Mutating an antibody Fv against Blastomyces prefoldin subunit 6

The target is prefoldin subunit 6 from the fungus Blastomyces, part of a chaperone complex that assists protein folding.

Target sequence: MASQNKSLSDDINDELKAKLEEQQQLQQKALELEEFIESLEAQIPELKLLSSSARKSRGLRDIGETMTPEQEIRKYQAELQAINEKIVALQHATVLLSQGN

The site is almost entirely helical and largely polar, with many glutamates and glutamines. The binder is an antibody Fv with heavy and light chains, each numbered sequentially.

Starting design: VH: QVQLEQSGAEVKKPGSSVKVSCKASGPSFFGLYISWVRQAPGQGLEWMGRISLSRGTANYAQKFQGRVTFTADKSTATSYMELRSLKSEDTAVYYCARINYSDNIGTHDVWGLGTTVTVSS VL: DIVMTQSPLSLPVIPGEPASISCRSSQSLLESDGKNYLDWYLQKPGQSPQLLIYLASNRASGVPDRFSGSGSGTDFTLTISRVEAEDVGVYYCLQSLDLLEYTFGGGTKLEIK

Predicted structure:
């Protein structure tokens, strides 16, 4: 009968570990997204100097694309900020769990 | 809720350099971009450029290219703006501001209090 | 660079009366997503700038509804329906269409007669 379950302390530690792992995954996703955003930003000066037809002939924003580079960058920067908000929420939850007795 | 704390006022001589700091208070700096904006006495706002705190990469307004350097210390969530070869016309208040990208926009919704830099002989 | 031109440079008003501030850009700020990348800021005396309006017509959080933004393309207007004493300061437009070269307008000083 006393062989029953993890203590409440073990449950809290398991939840802390899960939240820290999720935070690490989100941080890695954020770093990759930042690098991708920067690669798109590097293309903007060239795209601004070209006419629409010159961009198409060079395969920049060619047939099949649904967004301009600027629209893509804004979309991904918004996604990056959403990831940051999730990271902040996890950090707050981790602090509360580690302080709770 | 990000807050931005800037370093104190500086008095500099022509030809020297100044380095102003901007520390973000908050639990995370991923996706945190900082603009640097200056305002000479009685004049309007000038955008100097921006920096990513997490990657340390910067883009400079063309007017300041070659004279200014932005850096970031990721461990302290601090951006630095260094302006070199100071002239009297660089006398200004230097602000940092967070760029908020929510809803696919880029607005300056949080500002530091500004750092006064006076360049005089 | 996208040049932003504001008018008037100075705008004296009587409290309770409306005020209008103009901002004109050297090229269209209307993106293919249907949004105008034009923001308005207020700098009250002795303070840092604060966001008032984003994307031409959206009020930032906490901004009174007497402030409104309008316009599209190259011509934009900030309107204060009934000016209050706390509205004094310098108003700036900012274009955010060029992600690598944000530019402010020259400012419009609102002052009480």
């Amino acid at each position: 009968m006393a062989s029953q379950n993890k203590s409440l302390s073990d449950d809290i530690n398991d939840e802390l570990k899960a939240k820290l792992e999720e935070q690490q995954q989100l941080q890695q996703k954020a770093l990759e997204l930042e690098e991708f955003i920067e690669s798109l930003e590097a293309q903007i000066p060239e795209l601004k100097l070209l006419s629409s037809s010159a961009r198409k002939s060079r395969g920049l924003r060619d047939i099949g694309e649904t967004m301009t580079p600027e629209q893509e960058i804004r979309k991904y920067q918004a996604e990056l900020q959403a990831i940051n908000e999730k990271i902040v929420a996890l950090q707050h939850a981790t602090v509360l769990l580690s302080q709770g007795n | 809720q990000v807050q931005l704390e800037q370093s104190g006022a500086e008095v500099k001589k022509p030809g020297s350099s100044v380095k102003v700091s901007c520390k973000a208070s908050g639990p995370s700096f991923f996706g945190l971009y900082i603009s640097w904006v200056r305002q000479a006495p009685g004049q309007g706002l000038e955008w100097m450029g921006r920096i990513s705190l997490s990657r340390g990469t910067a883009n400079y307004a063309q007017k300041f290219q070659g004279r200014v350097t932005f850096t970031a210390d990721k461990s302290t969530a601090t951006s630095y703006m260094e302006l070199r070869s100071l002239k009297s016309e660089d006398t200004a208040v230097y602000y940092c501001a967070r760029i908020n990208y929510s809803d696919n926009i880029g607005t300056h919704d949080v500002w530091g209090l500004g750092t006064t830099v006076t360049v005089s002989s | 660079d996208i040049v932003m031109t504001q008018s008037p440079l100075s705008l004296p008003v009587i409290p309770g009366e409306p005020a209008s501030i103009s901002c004109r850009s050297s090229q269209s700020l209307l993106e293919s997503d249907g949004k105008n990348y034009l923001d308005w800021y207020l700098q009250k005396p002795g303070q840092s700038p604060q966001l008032l309006i984003y994307l031409a017509s959206n009020r930032a959080s906490g901004v009174p509804d007497r402030f409104s933004g309008s316009g599209s393309g190259t011509d934009f207007t900030l309107t204060i329906s009934r000016v209050e004493a706390e509205d004094v300061g310098v108003y700036y437009c900012l274009q955010s269409l060029d992600l690598l070269e944000y530019t402010f307008g020259g400012g419009t000083k609102l002052e009480i007669k």

Every structure and outcome here is a prediction, and no binding measurements are involved. Each trial mutates the reference, meaning the best design so far, and is compared with it. Binder residues are labelled heavy or light; unlabelled residues belong to the target.

1. What do heavy R50Y and heavy N100H do? Result: The pair is expected to hurt, so the starting design remains the reference. Heavy R50 in CDR-H2 forms a salt bridge with E41, and heavy N100 in CDR-H3 hydrogen-bonds to Q81. The mutant cannot be placed reliably on the target. Tyrosine lacks the charge that complements E41, a plausible cost, though the histidine may also contribute.

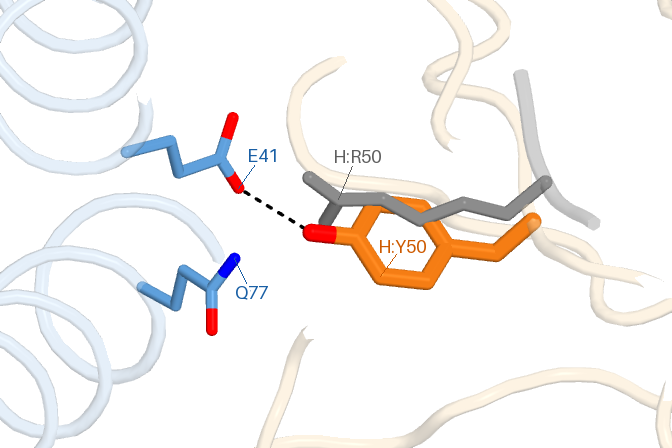
Heavy R50Y near target E41 and Q77, with the old side chain in gray, the new one in orange and target residues in blue. Here and below, any dashes link polar atoms that lie close in one sampled model; only those that persist from model to model count as bonds in the text.

2. How do heavy R55N and heavy T57R fare in CDR-H2? Result: They are predicted to be tolerated, without displacing the reference. Heavy R55 lies against E34, E35 and E38 and forms a salt bridge with E38, whereas asparagine only grazes E34. Arginine at heavy 57 keeps the threonine's contact with E38 but loses its hydrogen bond. Retaining a positive charge beside this acidic patch may compensate.

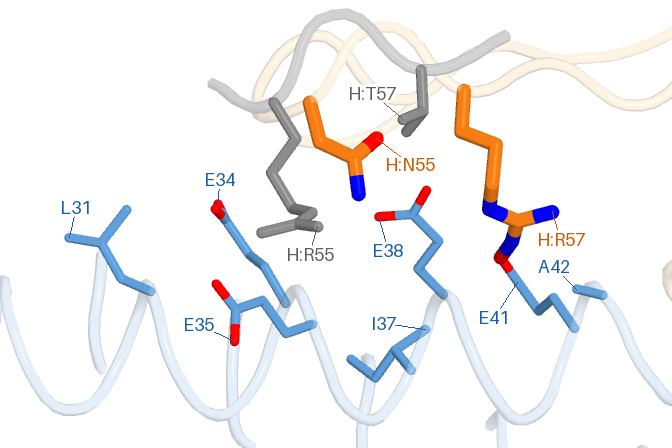
Heavy R55N and T57R beside target E34, E35 and E38.

3. What follows from heavy S28N with heavy N59H? Result: Predicted binding is about the same, and the reference stands. In CDR-H1, asparagine at heavy 28 preserves serine's hydrogen bond to N84 and reaches V88, while heavy P27 loses its V88 contact. In CDR-H2, histidine at heavy 59 turns a marginal contact with E41 into packing and a hydrogen bond. The added contacts bring no clear benefit.

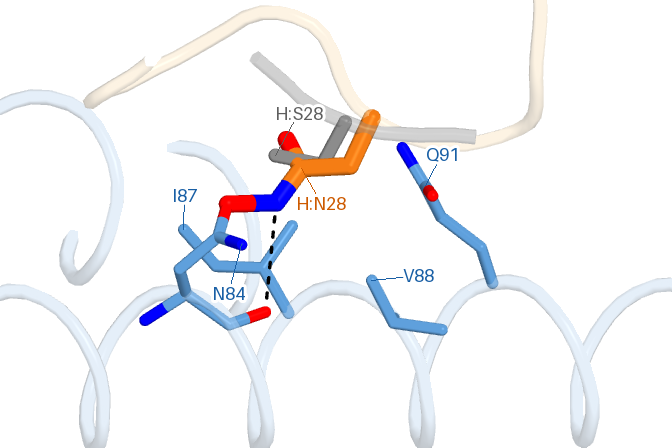
Heavy S28N with target N84, I87, V88 and Q91.

4. What is the effect of heavy R55L and heavy N59D? Result: This variant is predicted to bind more weakly and is set aside. It has no dependable bound structure. Leucine cannot reproduce heavy R55's salt bridge to E38, and aspartate puts a negative charge where heavy N59 skims E41. Unlike trial 2, this pair makes the loop more negative, which probably suits the glutamates poorly.

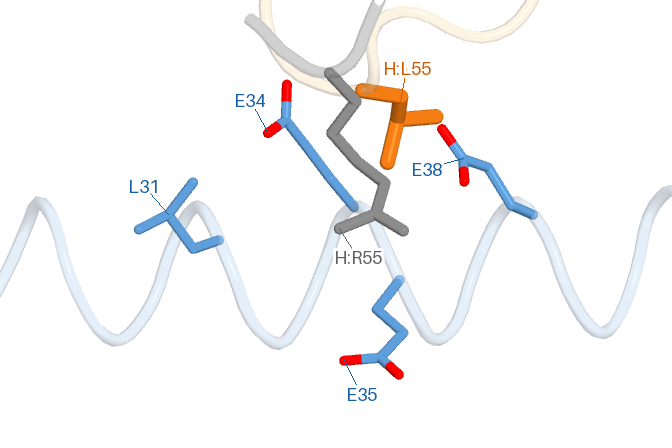
Heavy R55L, laid onto the reference pose, near target E34, E35 and E38.

5. What happens with heavy S28T and light D98S? Result: The mutations are expected to be roughly neutral, leaving the reference unchanged. Threonine loses serine's hydrogen bond to N84 and only brushes N84 and V88. In CDR-L3, light D98's salt bridge with K48 disappears, and serine finds no lasting partner. Heavy F30 gains contact with E34. Neither lost bond appears essential in this design.

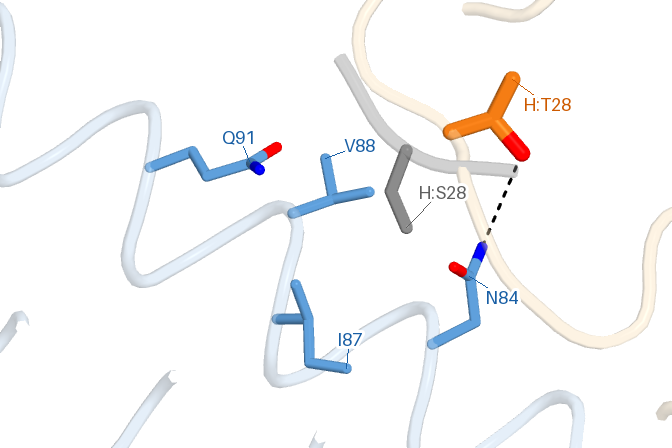
Heavy S28T near target N84 and V88.

6. What comes of heavy Y33F with heavy S52L? Result: The pair is predicted to be advantageous, and it becomes the new reference. Heavy Y33 in CDR-H1 only skirts I37, Q77 and L80, while phenylalanine, lacking the hydroxyl, settles against Q77. In CDR-H2, leucine rests against E34, which serine hardly reaches.

Nearby, heavy F30 gains contact with N84, and the backbones of heavy S28 and G31 gain hydrogen bonds to N84 and Q81, respectively. Heavy N100 and S102 lose their bonds to Q81, and heavy R55 loses packing against E38 but keeps the salt bridge. Nonpolar groups can cover the carbon stems of glutamine and glutamate, so a closer fit may explain the gain, though neither mutation is tested alone.

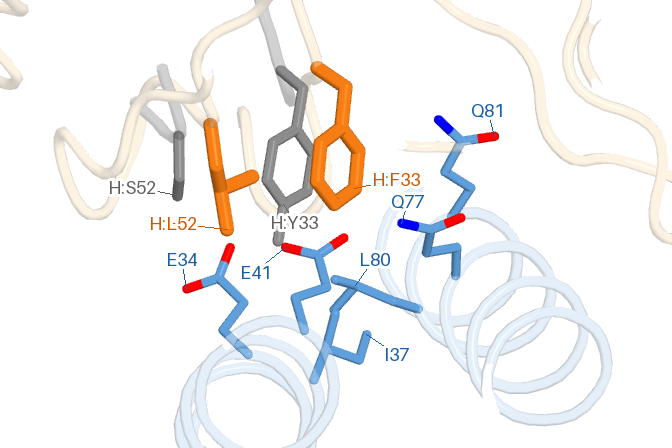
Heavy Y33F and S52L with target E34, I37, Q77 and L80.

7. How does the design respond to heavy F29N and heavy N59G? Result: They are expected to hurt badly and are not kept. Heavy F29 has only faint contact with E34 and N84, and asparagine retains just the latter. Glycine gives up heavy N59's slight contact with E41, while heavy Y101 gains a hydrogen bond to Q77. These small changes do not explain the drop; perhaps the phenylalanine supports CDR-H1 from within.

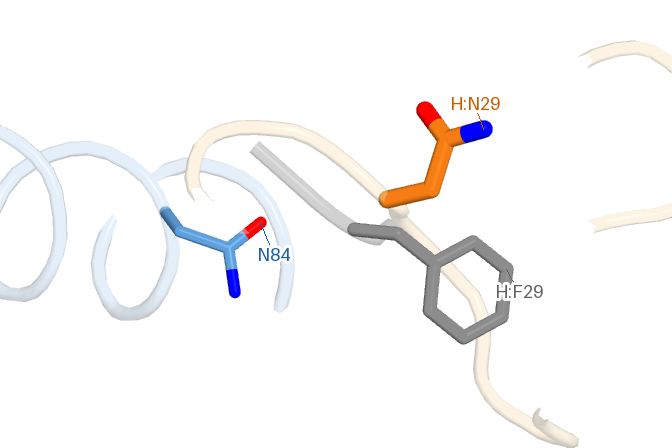
Heavy F29N beside target N84.

8. What about heavy F29L together with light L99A? Result: Much weaker binding is predicted, so the reference holds. No trustworthy complex emerges. Light L99 in CDR-L3 nestles against E70, I73 and R74, a surface alanine is probably too short to cover. Heavy 29 stays hydrophobic but loses its ring, so either mutation could be responsible.

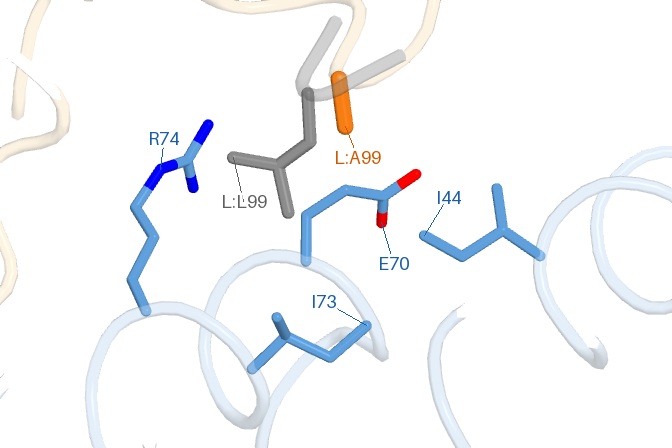
Light L99A, laid onto the reference pose, with target E70, I73 and R74.

9. Where do heavy F30N and heavy G31V lead? Result: The combination is predicted to be severely damaging and is dropped. Heavy F30 spans Q27, A30, L31, N84 and I87, whereas asparagine merely grazes N84. Valine loses heavy G31's backbone hydrogen bonds to E34 and Q81. Heavy P27 and S28 also let go of V88 and N84, despite new contacts from heavy L32 and L52 to L80 and from heavy N100 to Q81. Losing the ring and crowding the glycine position may both unseat CDR-H1.

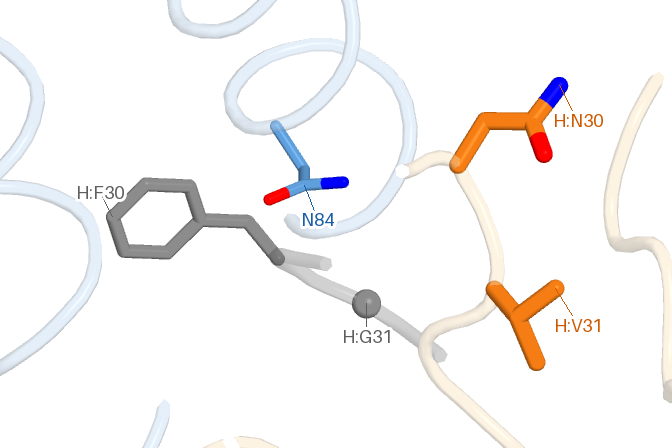
Heavy F30N and G31V near target N84, with the old binder laid onto the new pose.

10. What do heavy L52A and light L97T bring? Result: This variant is predicted to bind far more weakly, and the reference stays. Its position on the target is unresolved. Alanine removes most of the side chain that heavy L52 sets against E34. Light L97 hydrogen-bonds to R74 through its backbone, which threonine could also do, so any harm there might come through loop shape.

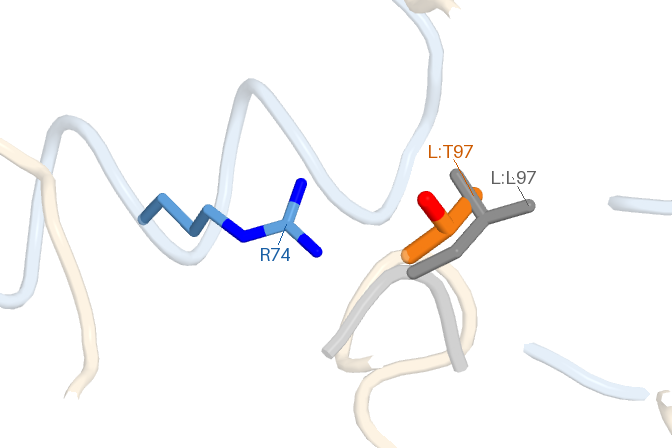
Light L97T beside target R74.

11. How do heavy S28T and heavy F30I work out? Result: They are expected to hurt greatly and are discarded. Threonine loses both of heavy S28's hydrogen bonds to N84, and isoleucine keeps only A30 from the phenylalanine's broad footprint. The backbone bonds from heavy G31 and I99 to Q81 vanish, as does heavy Y101's contact with A78. Heavy S28T is part of a neutral pair in trial 5, which casts suspicion on the lost ring, although the reference has since changed.

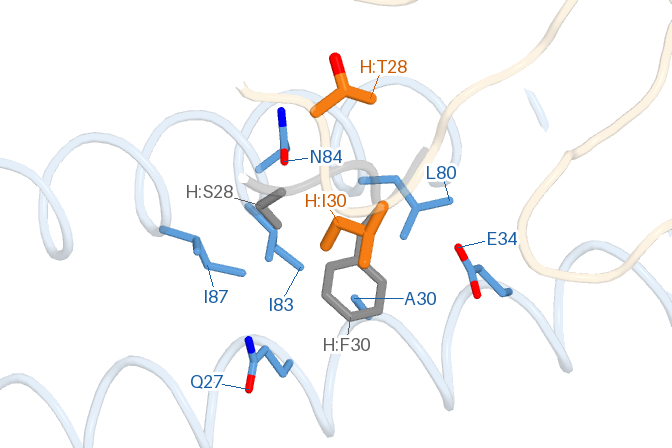
Heavy F30I and S28T with target Q27, A30, N84 and I87.

12. What changes with heavy R55K and light L99S? Result: The prediction is for much weaker binding, so neither is retained. The binding arrangement becomes uncertain. Lysine preserves the charge that heavy R55 offers E38, while small, polar serine replaces the leucine covering E70, I73 and R74. Since heavy R55 can be replaced in trial 2, the light mutation seems the likelier cause.

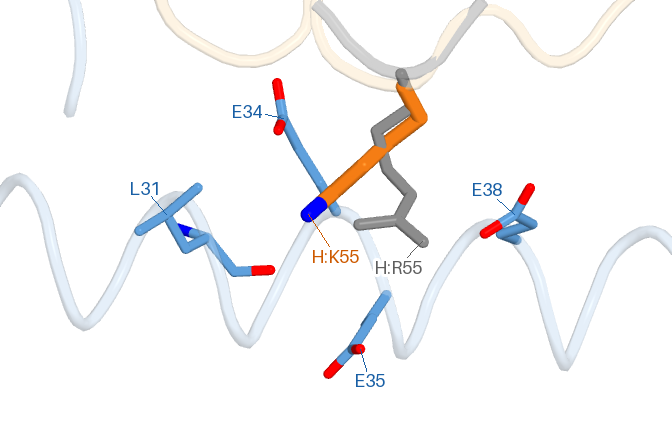
Heavy R55K, laid onto the reference pose, near target E34, E35 and E38.

13. What is the outcome of heavy S28A with heavy R50G? Result: The pair is predicted to be highly damaging, and the reference is unchanged. No convincing complex is found. Alanine lacks the hydroxyl that bonds to N84, and glycine cannot form the salt bridge to E41. Together with trial 1, this suggests that the arginine matters, without isolating it.

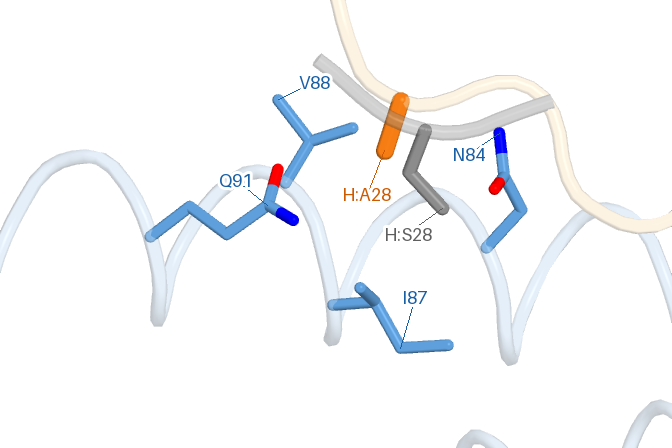
Heavy S28A near target N84, I87, V88 and Q91.

14. How do heavy Y101M and light L99G perform? Result: They are expected to hurt substantially and are not adopted. The mutant has no reliable placement. Heavy Y101 in CDR-H3 lies along Q77, A78 and Q81, with a backbone hydrogen bond to Q81. Flexible methionine may cover this stretch less well than a flat ring, while glycine removes light L99's side chain altogether.

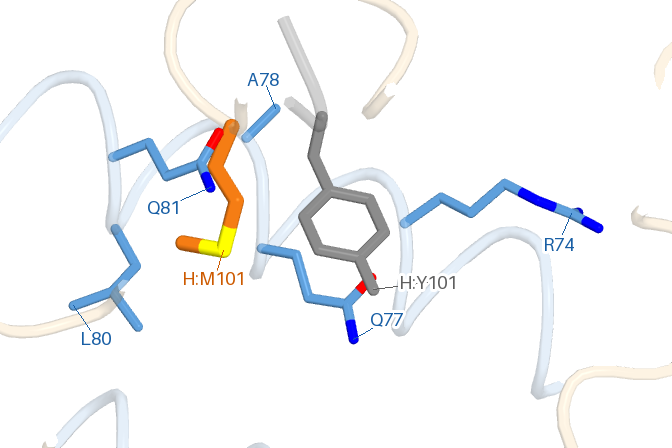
Heavy Y101M, laid onto the reference pose, with target Q77, A78 and Q81.

15. What results from heavy F30L and light D33N? Result: The design is predicted to bind much more weakly, so the reference remains. How it would sit on the target is unclear. Light D33 in CDR-L1 contacts Q71, and asparagine keeps its size but removes its charge. Leucine retains the hydrophobicity of heavy F30; alongside trials 9 and 11, this suggests that the ring's size and shape also matter.

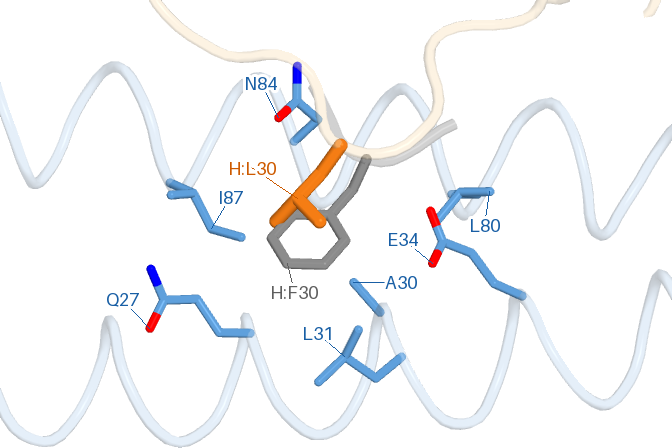
Heavy F30L with target Q27, A30, L31, N84 and I87.

16. What do heavy S28H and heavy L52N do together? Result: They are predicted to be strongly damaging and are left behind. Histidine loses both hydrogen bonds to N84 and scarcely reaches it. Asparagine trades leucine's packing against E34 for a hydrogen bond. Heavy F30 loses its packing against N84, and heavy G31 its backbone bonds to E34 and Q81. The new bond apparently cannot offset a loosened CDR-H1.

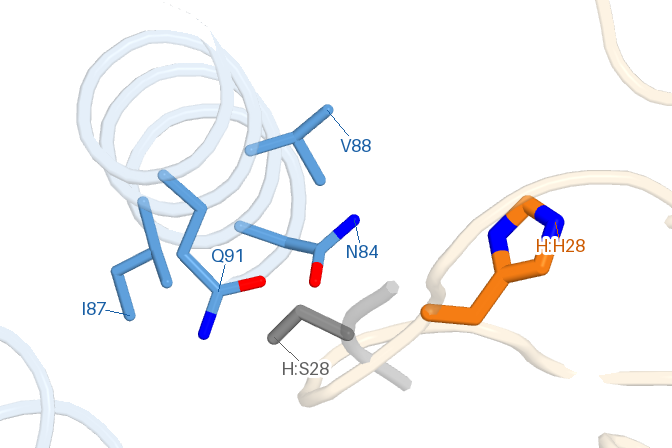
Heavy S28H beside target N84 and V88.

17. What happens when heavy L52A accompanies heavy I105W? Result: Far weaker binding is expected, and the reference is kept. No bound structure can be trusted. Alanine again shortens the side chain facing E34. Heavy I105 in CDR-H3 makes only glancing contact with R74, and bulky tryptophan might crowd the neighboring loops, but the shares of blame cannot be separated.

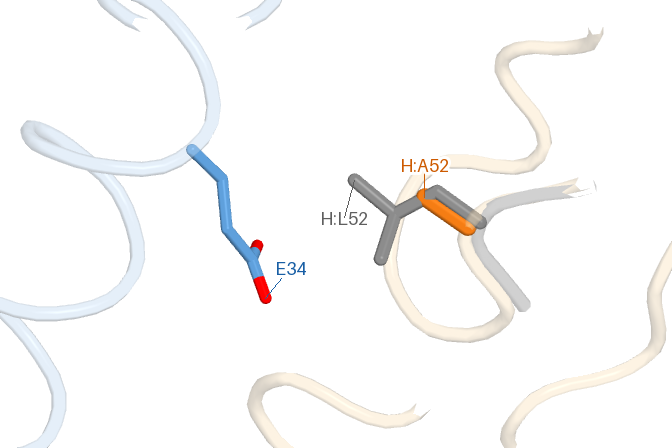
Heavy L52A next to target E34.

18. What is the effect of heavy I105G with light L30V? Result: The pair is expected to help and becomes the reference. Glycine, like isoleucine, has only marginal contact with R74, and neither leucine nor valine at light 30 in CDR-L1 touches the target consistently. Heavy F30 gains contact with E34, while light S32 loses its hydrogen bond to Q71. These contacts do not explain the improvement; smaller side chains may let the loops settle more comfortably.

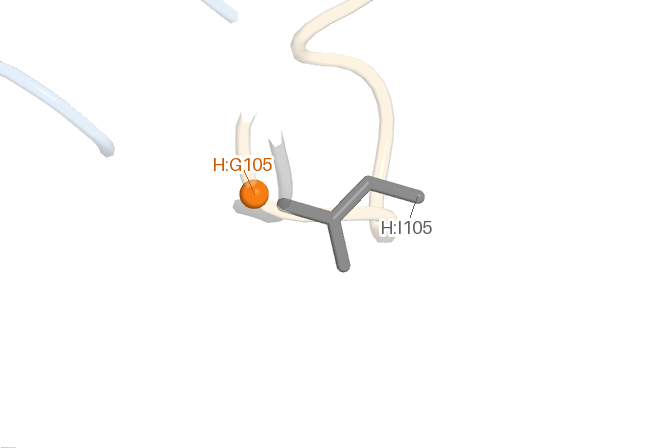
Heavy I105G, with no target residue close enough to be drawn.

The best design overall comes from trial 18 and carries heavy Y33F, S52L and I105G plus light L30V. It is predicted to bind far more tightly than the starting design, with moderate confidence in the modelled interface.

Final design: VH: QVQLEQSGAEVKKPGSSVKVSCKASGPSFFGLFISWVRQAPGQGLEWMGRILLSRGTANYAQKFQGRVTFTADKSTATSYMELRSLKSEDTAVYYCARINYSDNGGTHDVWGLGTTVTVSS VL: DIVMTQSPLSLPVIPGEPASISCRSSQSLVESDGKNYLDWYLQKPGQSPQLLIYLASNRASGVPDRFSGSGSGTDFTLTISRVEAEDVGVYYCLQSLDLLEYTFGGGTKLEIK

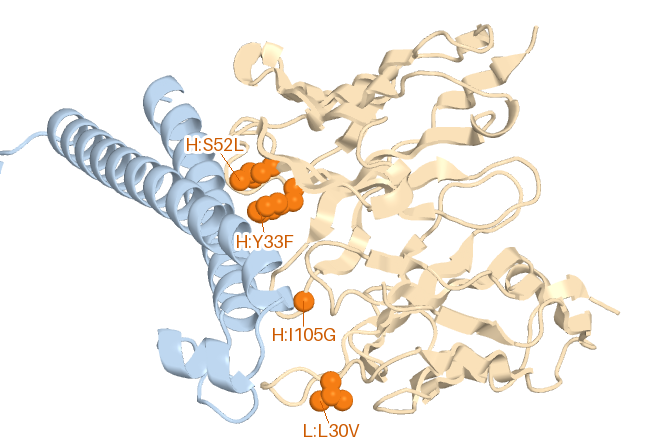
The final complex, with the target in pale blue, the binder in pale orange and side chains that differ from the start as orange spheres.

What does this target want from a binder? The predictions favor close packing supported by hydrogen bonds and complementary charges, though paired mutations make each position's role an inference. They favor phenylalanine at heavy 30 across Q27, A30, L31 and I87, with heavy G31 and S28 bonding to E34, Q81 and N84. Heavy F33 and Y101 supply rings against Q77, while leucines at heavy 52 and light 99 cover E34 and the E70, I73 and R74 patch.

The acidic stretch appears to suit positive charge, with heavy R50 at E41 and an arginine at heavy 55 or 57 near E38. Target R74 is held by light E31, light Y37 and the CDR-L3 backbone. The predictions argue against removing the rings at heavy 29 and 30, shrinking heavy L52 or light L99, making CDR-H2 more negative, or adding bulk at heavy 31 or 105.